Mutants of a minibinder against molybdenum cofactor guanylyltransferase

The target was molybdenum cofactor guanylyltransferase from Armatimonadota.

Target sequence: MNERQAVVLTGGASRRMAADKANIEVRGVPMGLRIARELSAADWPVLVLGNQPLEGLPFQADAEQHQGPLAALREFAPEGKIVFVVSCDIPLFRSSVAEALSQSLLEADAAVPVIGGRPQYLCSAYRSTCFEVLRANPGLQRMEEWLGLLKPRWIDEARLRELGIDPDWARGANTPEQLRALLEKADATQDLG

Starting binder sequence: SREEQIRQKKIKLDILFKQLDGLGAKVADPKAAEEEKAEARAETKIKIKEYFKTLRELKALEA

Folding the sequences together gives this model.
Amino acid sequence: MNERQAVVLTGGASRRMAADKANIEVRGVPMGLRIARELSAADWPVLVLGNQPLEGLPFQADAEQHQGPLAALREFAPEGKIVFVVSCDIPLFRSSVAEALSQSLLEADAAVPVIGGRPQYLCSAYRSTCFEVLRANPGLQRMEEWLGLLKPRWIDEARLRELGIDPDWARGANTPEQLRALLEKADATQDLG
Amino acid sequence: SREEQIRQKKIKLDILFKQLDGLGAKVADPKAAEEEKAEARAETKIKIKEYFKTLRELKALEA
């Protein structure tokens, strides 16, 4: 088994929202592909899991369309000891987030950022054994319920900054307004760099 | 030789990648029979396991 693996989720509960997010471009690159390339370049072997492949990456299609991320992860078989799970809705994503969260596991089985008081379950590091817990509990319907059976370490914004992580690099977009604001910020940052 | 082993692993990864791409297209094909989709999903899991095993072996050879 590899030391690390990344899973980039391209599926979701809504066909329209999931497909739209994966294909939204940041500086001319689809957001999902940009995130996957960031992880690959940082030595996180990527599996794309969902309803849409990303160019040049191995792909596992969802068994059931539009059943949400928990259903997709239930079908996932880890090939790394530490699995970084990320959705395609983090415009400012930097691969250093994955490294910092992995190093924050210690005795915990998950390291989950808390941004604006909201856990980012789909921008988190998990020990591979977490997915055994998921498969052993077929009645789970929400990410929160799965985490309730684990031993997560919650990483708030202050702790992220201590680790050298800008919380915006792990900030997901839950509304069109949030997505637009983050994309505008991402474009400005890339122009300065 | 080690160099030839590395070359063979890279070729195998490319073959596996293309197989996974085709299997994913079958699963997503609305015209495919449900039995064909189920077979493609099962084969996908097998090929993913082989892909990441091959990747680990390649990394070990390149170390």
């Amino acid at each position: 088994m590899n030391e690390r693996q990344a899973v980039v989720l391209t599926g979701g509960a809504s066909r329209r929202m999931a497909a739209d997010k994966a294909n939204i471009e940041v500086r001319g690159v689809p957001m999902g592909l940009r995130i996957a390339r960031e992880l690959s370049a940082a030595d996180w072997p990527v599996l794309v899991l969902g309803n849409q492949p990303l160019e040049g990456l191995p792909f596992q299609a969802d068994a059931e369309q539009h059943q949400g991320p928990l259903a997709a992860l239930r079908e996932f078989a880890p090939e790394g000891k530490i699995v970084f799970v990320v959705s395609c809705d983090i415009p400012l994503f930097r691969s250093s987030v994955a490294e910092a969260l992995s190093q924050s596991l210690l005795e915990a089985d998950a390291a989950v950022p808390v941004i604006g008081g909201r856990p980012q379950y789909l921008c988190s590091a998990y020990r591979s054994t977490c997915f055994e817990v998921l498969r052993a509990n077929p009645g789970l319907q929400r990410m929160e319920e799965w985490l309730g059976l684990l031993k997560p370490r919650w990483i708030d914004e202050a702790r992220l900054r201590e680790l050298g992580i800008d919380p915006d690099w792990a900030r997901g977009a839950n509304t069109p307004e949030q997505l637009r604001a983050l994309l505008e910020k991402a474009d400005a940052t890339q122009d300065l760099g | 030789s080690r160099e030839e082993q590395i070359r063979q692993k890279k070729i195998k990864l490319d073959i596996l990648f293309k197989q996974l791409d085709g299997l994913g297209a079958k699963v997503a094909d609305p015209k495919a029979a449900e039995e064909e989709k189920a077979e493609a999903r099962a084969e996908t899991k097998i090929k993913i396991k082989e892909y990441f095993k091959t990747l680990r072996e390649l990394k070990a050879l390149e170390a």

All structures and binding outcomes below were predicted from modeled interfaces, and none was measured.

In the starting binder, which served as the first template, alanine 28 was mutated to isoleucine. Ala28, in helix 1, had no steady contact with the target. Predicted binding after this mutation was greatly improved. Ile28 lay against target Phe59, although binder Leu20 lost contact with target Pro58. The larger side chain probably reached surface that alanine could not. This mutant became the template.

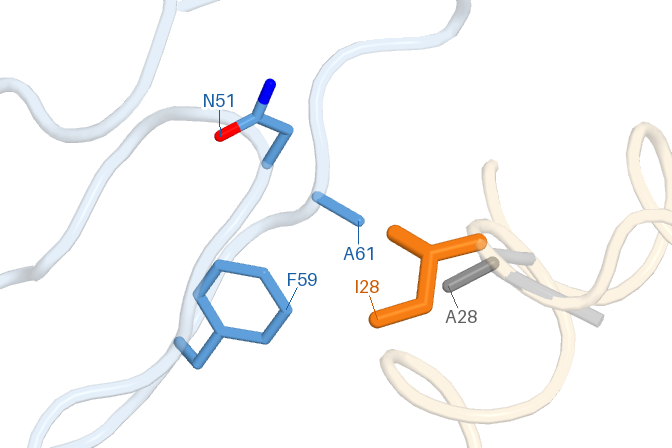
Alanine 28 (gray) to isoleucine (orange), with target Asn51, Phe59 and Ala61 in blue. These views use one predicted model apiece and draw its polar contacts as dashes; the description keeps to bonds found in a majority of the models.

Threonine 44 to asparagine and phenylalanine 52 to valine were combined in helix 2. Thr44 had touched target Gln60, while Phe52 had contacted target Gln5, Pro45, Leu47, Pro58 and Glu79 and made a backbone hydrogen bond to Asn2. The prediction placed this mutant far below the template. No reliable binding mode emerged, so contacts could not explain the loss or assign it to either mutation.

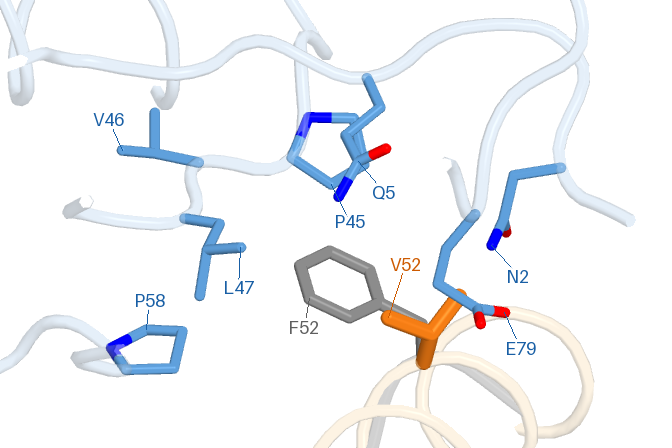
Phenylalanine 52 to valine, overlaid on the template's pose, with target residues including Gln5, Pro45 and Leu47.

Phenylalanine 17 to methionine was paired with phenylalanine 52 to arginine. Phe17, in helix 1, had rested on target Gly56 and Leu57, and Phe52 on the patch around target Pro45. With both mutations, modeled binding weakened. The binder adopted a different pose in which neither new residue held a contact. A charge may have suited the Phe52 site poorly, but the mutations were not separated.

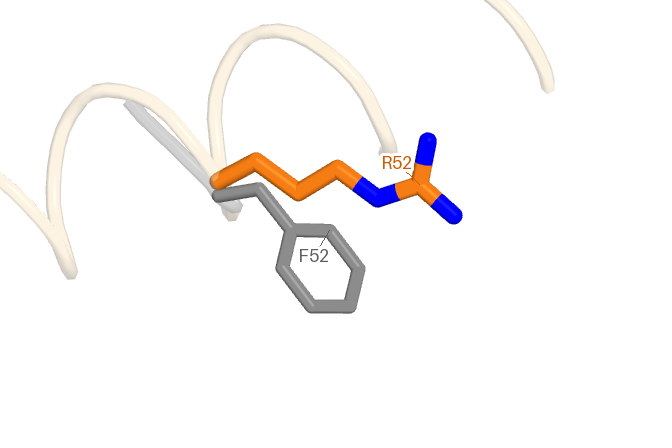
Phenylalanine 52 to arginine, with the template overlaid on the mutant's pose.

Isoleucine 48, which contacted target Leu47 and Gln60 from helix 2, was mutated to alanine. Introduced into the template, the change was predicted to impair binding. Ala48 kept neither contact, and a new one between binder Phe52 and target Val46 did not compensate. A methyl group was presumably too short to cover the nonpolar side chain of target Leu47.

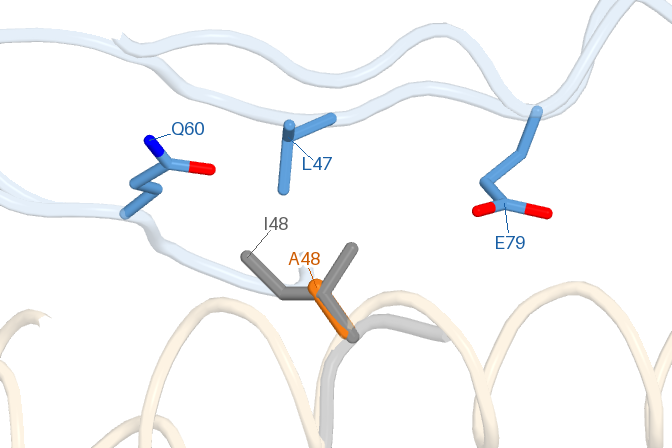
Isoleucine 48 to alanine, with target Leu47, Gln60 and Glu79.

Tyrosine 51 to tryptophan and leucine 55 to valine were made together in helix 2, where the old residues had touched target Pro58 and Pro45, respectively. The computed effect was an improvement in binding. Both contacts persisted, and binder Leu20 regained target Pro58. The pair may have fitted the prolines better, although this mutant alone could credit neither mutation. Both were carried into the template.

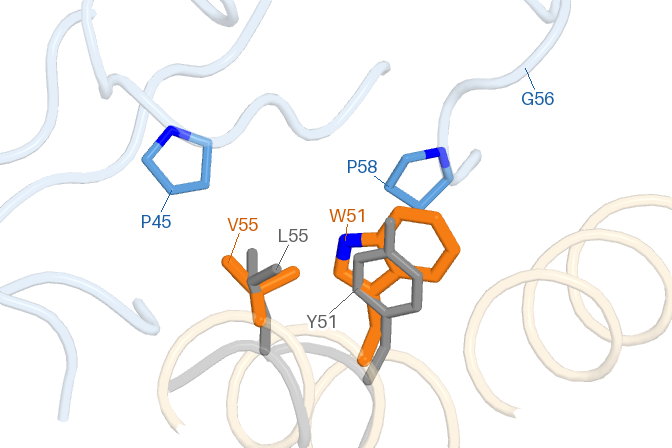
Tyrosine 51 to tryptophan and leucine 55 to valine, with target Pro45, Gly56 and Pro58.

Glutamine 19, a helix 1 residue without a lasting target contact, was mutated to glutamate. Predicted binding afterward was essentially unchanged. Glu19 also stayed clear of the target, which probably explained why its charge mattered little. Gln19 was retained.

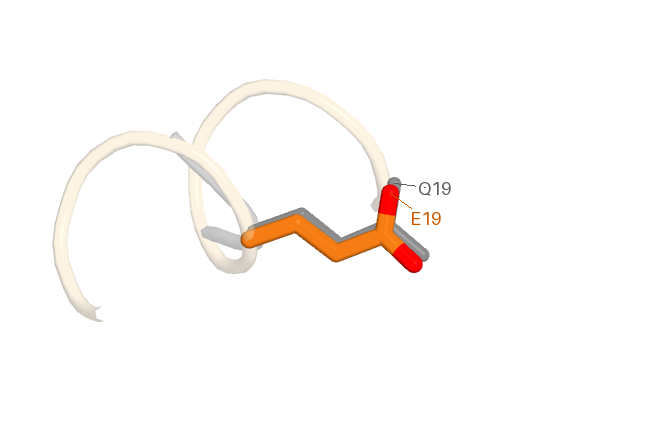
Glutamine 19 to glutamate, with no target residue near enough to show.

Phenylalanine 17, still against target Gly56 and Leu57, was mutated to valine. Modeling placed this mutant above the template. Val17 kept those contacts and added target Pro58. Binder Lys49 gained a salt bridge to target Glu79, and binder Trp51 reached target Pro45, while the backbone hydrogen bond between binder Phe52 and target Asn2 disappeared. The compact side chain may have let both helices settle more snugly. Val17 entered the template.

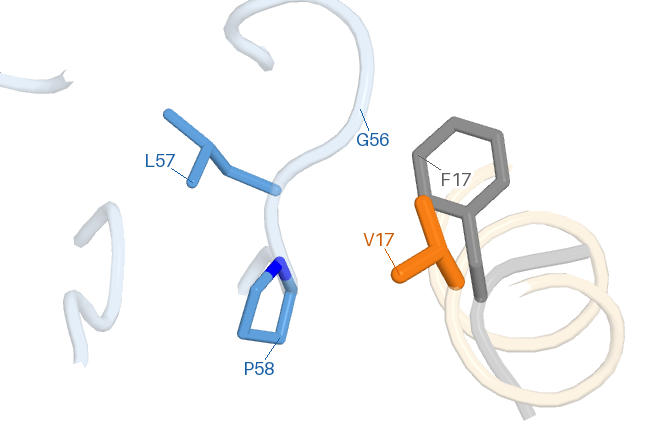
Phenylalanine 17 to valine, with target Gly56, Leu57 and Pro58.

Valine 55, in contact with target Pro45, was mutated to histidine. With this mutation, predicted binding held steady. His55 also lay against the proline, suggesting that a polar ring could supply this contact about as well as a small aliphatic group. The template kept Val55.

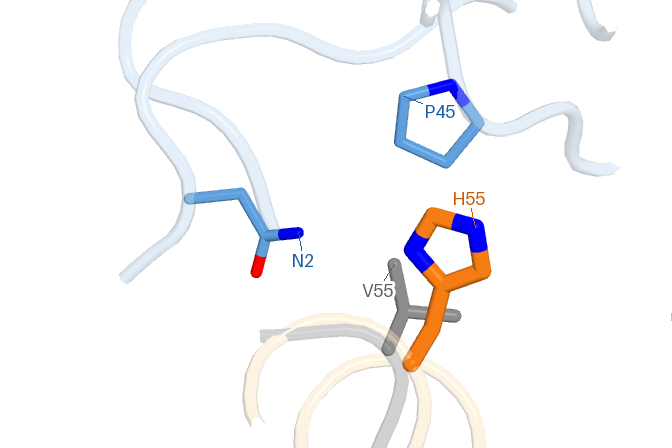
Valine 55 to histidine, with target Asn2 and Pro45.

Leucine 20 to glutamine was combined with valine 27 to isoleucine in helix 1. Leu20 had touched target Pro58, and Val27 target Ala61. Placed in the template, the pair impaired modeled binding. Both contacts survived, and Gln20 added a hydrogen bond to the backbone of target Phe59, so the contacts offered no clear explanation. Burying a polar amide or fitting a larger residue at position 27 could each have been costly.

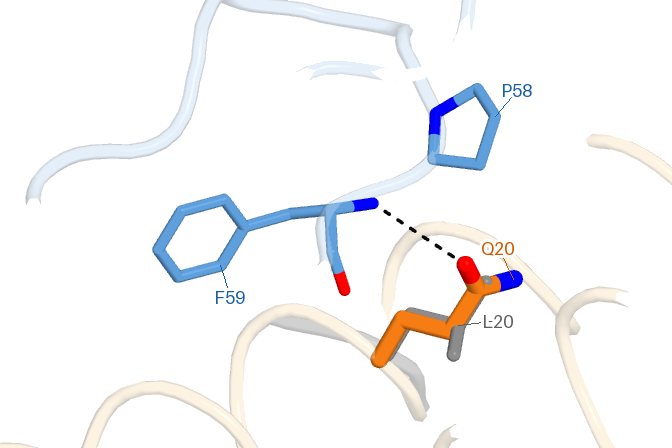
Leucine 20 to glutamine, with target Pro58 and Phe59.

Phenylalanine 52, which now contacted target Gln5, Pro45, Leu47 and Glu79, was mutated to methionine. Predicted engagement of the target was comparable to that of the template. Met52 kept all but Leu47, and also touched target Asn2 and formed a backbone hydrogen bond to it. Binder Arg56 lost target Met1. A long, flexible nonpolar side chain apparently could stand in for the ring, but Phe52 was retained.

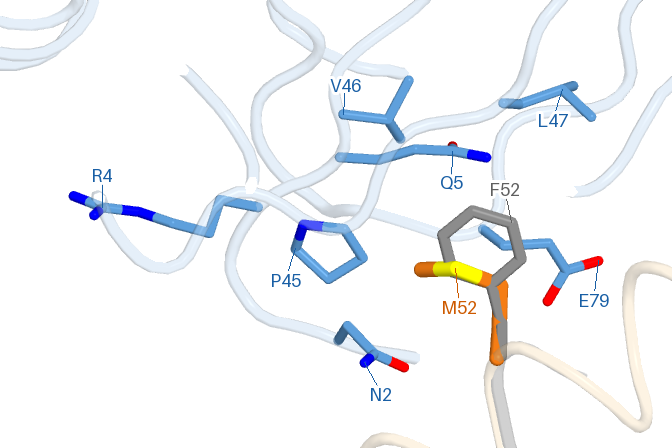
Phenylalanine 52 to methionine, with target residues including Asn2, Gln5, Pro45 and Glu79.

Isoleucine 28, by this stage resting on target Ala61, was mutated to histidine. Computed binding after the change was about the same. His28 touched target Asn51, Ala61 and Gln65 and hydrogen bonded to the backbone and side chain of target Asp62. These bonds may only have repaid the cost of removing water from the polar groups. Ile28 stayed in the template.

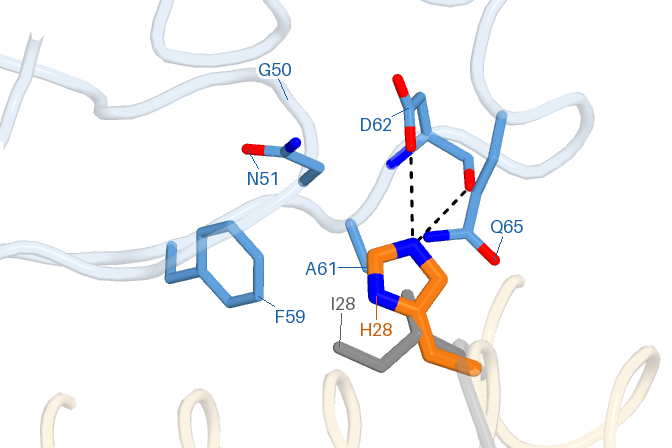
Isoleucine 28 to histidine, with target residues including Asn51, Ala61, Asp62 and Gln65.

Arginine 56 in helix 2 was mutated to glutamate. Arg56 had touched target Met1 and Asn2, with a hydrogen bond to the latter. The prediction put the mutant roughly level with the template. Glu56 merely rested against target Asn2, which suggested that neither the positive charge nor the hydrogen bond contributed much. The mutation was not carried forward.

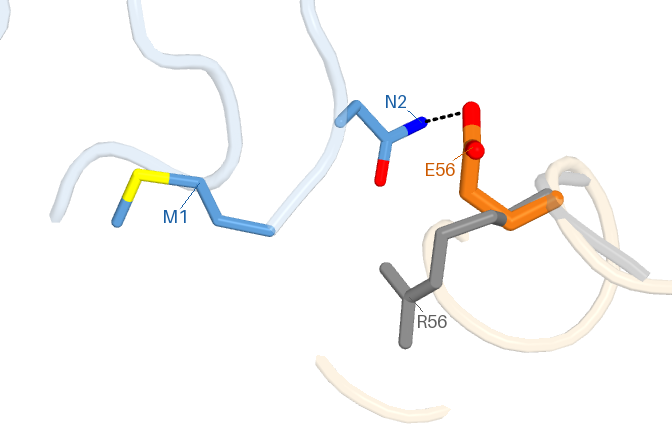
Arginine 56 to glutamate, with target Met1 and Asn2.

Tryptophan 51, which spanned target Pro45 and Pro58, was returned to tyrosine. With this reversion, modeled binding changed little. Tyr51 touched only Pro58. Binder Phe52 recovered its backbone hydrogen bond to target Asn2, while binder Arg56 lost its bond to that residue and binder Lys49 no longer packed against target Glu79. Either aromatic residue seemed adequate, hinting that the earlier paired gain owed more to Val55, although the template had since changed. Trp51 was kept.

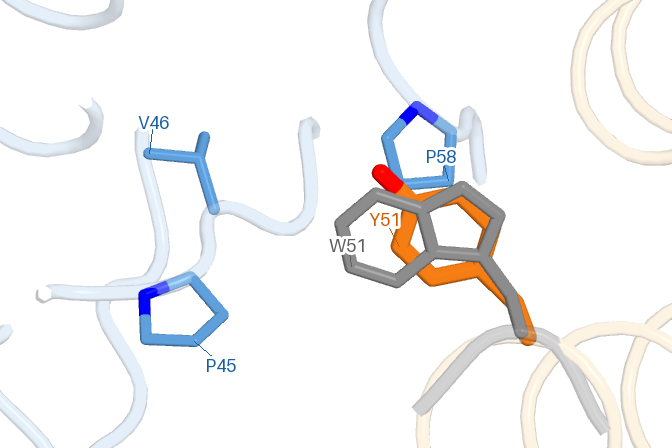
Tryptophan 51 to tyrosine, with target Pro45, Val46 and Pro58.

Phenylalanine 52 to arginine was then examined alone, replacing the ring that met target Gln5, Pro45, Leu47 and Glu79. Introduced into the template, it was predicted to impair binding severely. Arg52 retained Pro45 and Glu79 and hydrogen bonded to the Glu79 backbone, but lost Gln5 and Leu47. Binder Lys49, Val55 and Arg56 also lost their packing against target Glu79, Pro45 and Met1, respectively. Since methionine was tolerated, the likely cause was a charged group at a site that favored nonpolar contact.

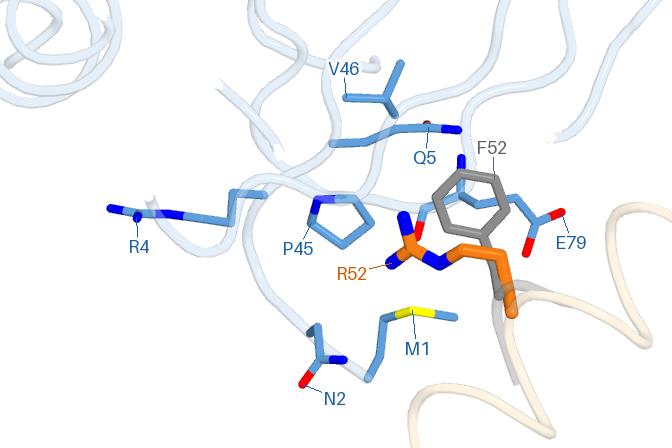
Phenylalanine 52 to arginine, with target residues including Gln5, Pro45 and Glu79.

Tryptophan 51, lying across target Pro45 and Pro58, was mutated to methionine. The computed effect was a large reduction in binding. The mutant could not be placed reliably on the target, leaving its contacts unknown. Given the tolerance for tyrosine, this position probably needed an aromatic face, which generally stacks well on proline.

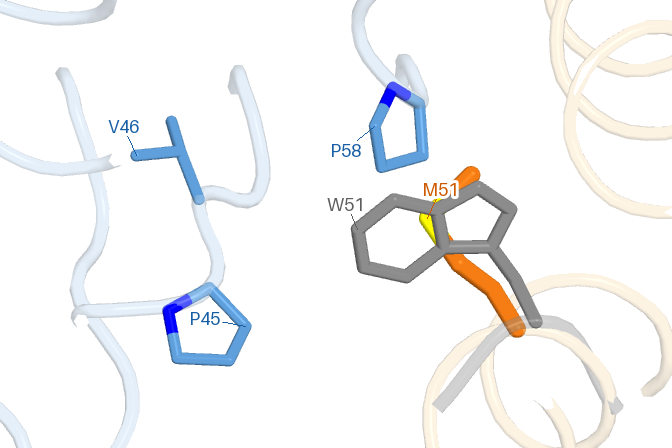
Tryptophan 51 to methionine, overlaid on the template's pose, with target Pro45, Val46 and Pro58.

Lysine 49 to asparagine was paired with tryptophan 51 to alanine in helix 2. Lys49 had formed a salt bridge with target Glu79, and Trp51 had covered target Pro45 and Pro58. Predicted binding after these mutations was greatly reduced. The pose changed, and neither new residue maintained a target contact. Loss of the aromatic ring may have been sufficient, but the contribution of Lys49 was not isolated.

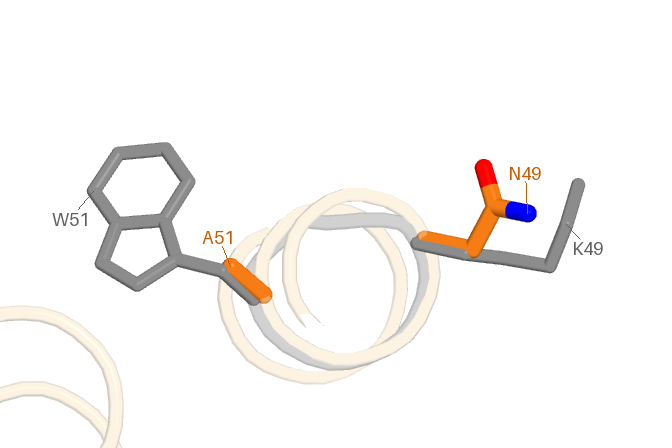
Lysine 49 to asparagine and tryptophan 51 to alanine, with the template overlaid on the mutant's pose.

Valine 17 to alanine was combined with lysine 59 to arginine. Val17 had touched target Gly56, Leu57 and Pro58, and Lys59, in helix 2, had formed a salt bridge with target Asp43. Modeling placed the mutant about level with the template. Ala17 kept only target Leu57, whereas Arg59 preserved the bridge and lay against target Asp43 and Pro45. Binder Asp21 gained target Pro53, and binder Arg41 lost target Ala63. Gains and losses may have canceled, and neither mutation was adopted.

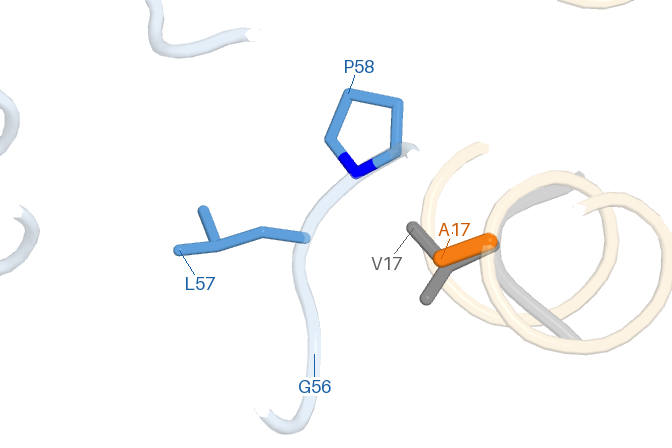
Valine 17 to alanine, with target Gly56, Leu57 and Pro58.

The best design overall carried alanine 28 to isoleucine, tyrosine 51 to tryptophan, leucine 55 to valine and phenylalanine 17 to valine. Its interface was modeled with confidence, and its predicted binding was far better than that of the starting binder.

Final binder sequence: SREEQIRQKKIKLDILVKQLDGLGAKVIDPKAAEEEKAEARAETKIKIKEWFKTVRELKALEA

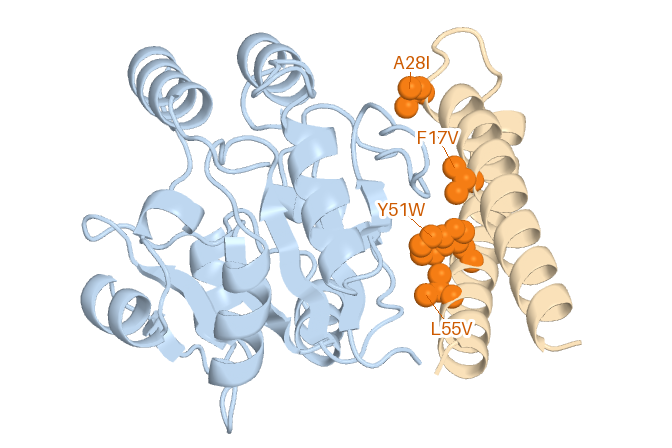
The final complex, with the target in pale blue, the binder in pale orange and side chains that differ from the start as orange spheres.

Taken together, the predictions favored a binder that covered target Pro45, Leu47 and Pro58 with a nonpolar face of helix 2. This meant a bulky aliphatic residue at binder position 48, tryptophan or tyrosine at 51, and phenylalanine or methionine at 52, with valine or histidine alongside at 55. On helix 1, they favored valine over phenylalanine at 17 and a side chain long enough to reach the target at 28, such as isoleucine or histidine. Salt bridges from binder positions 49 and 59 to target Glu79 and Asp43 accompanied this arrangement but were not tested alone, while positions 19 and 56 tolerated glutamate. The predictions disfavored alanine at 48, loss of the ring at 51, arginine at 52, and glutamine at 20 together with isoleucine at 27. Added hydrogen bonds did not by themselves signal better predicted binding.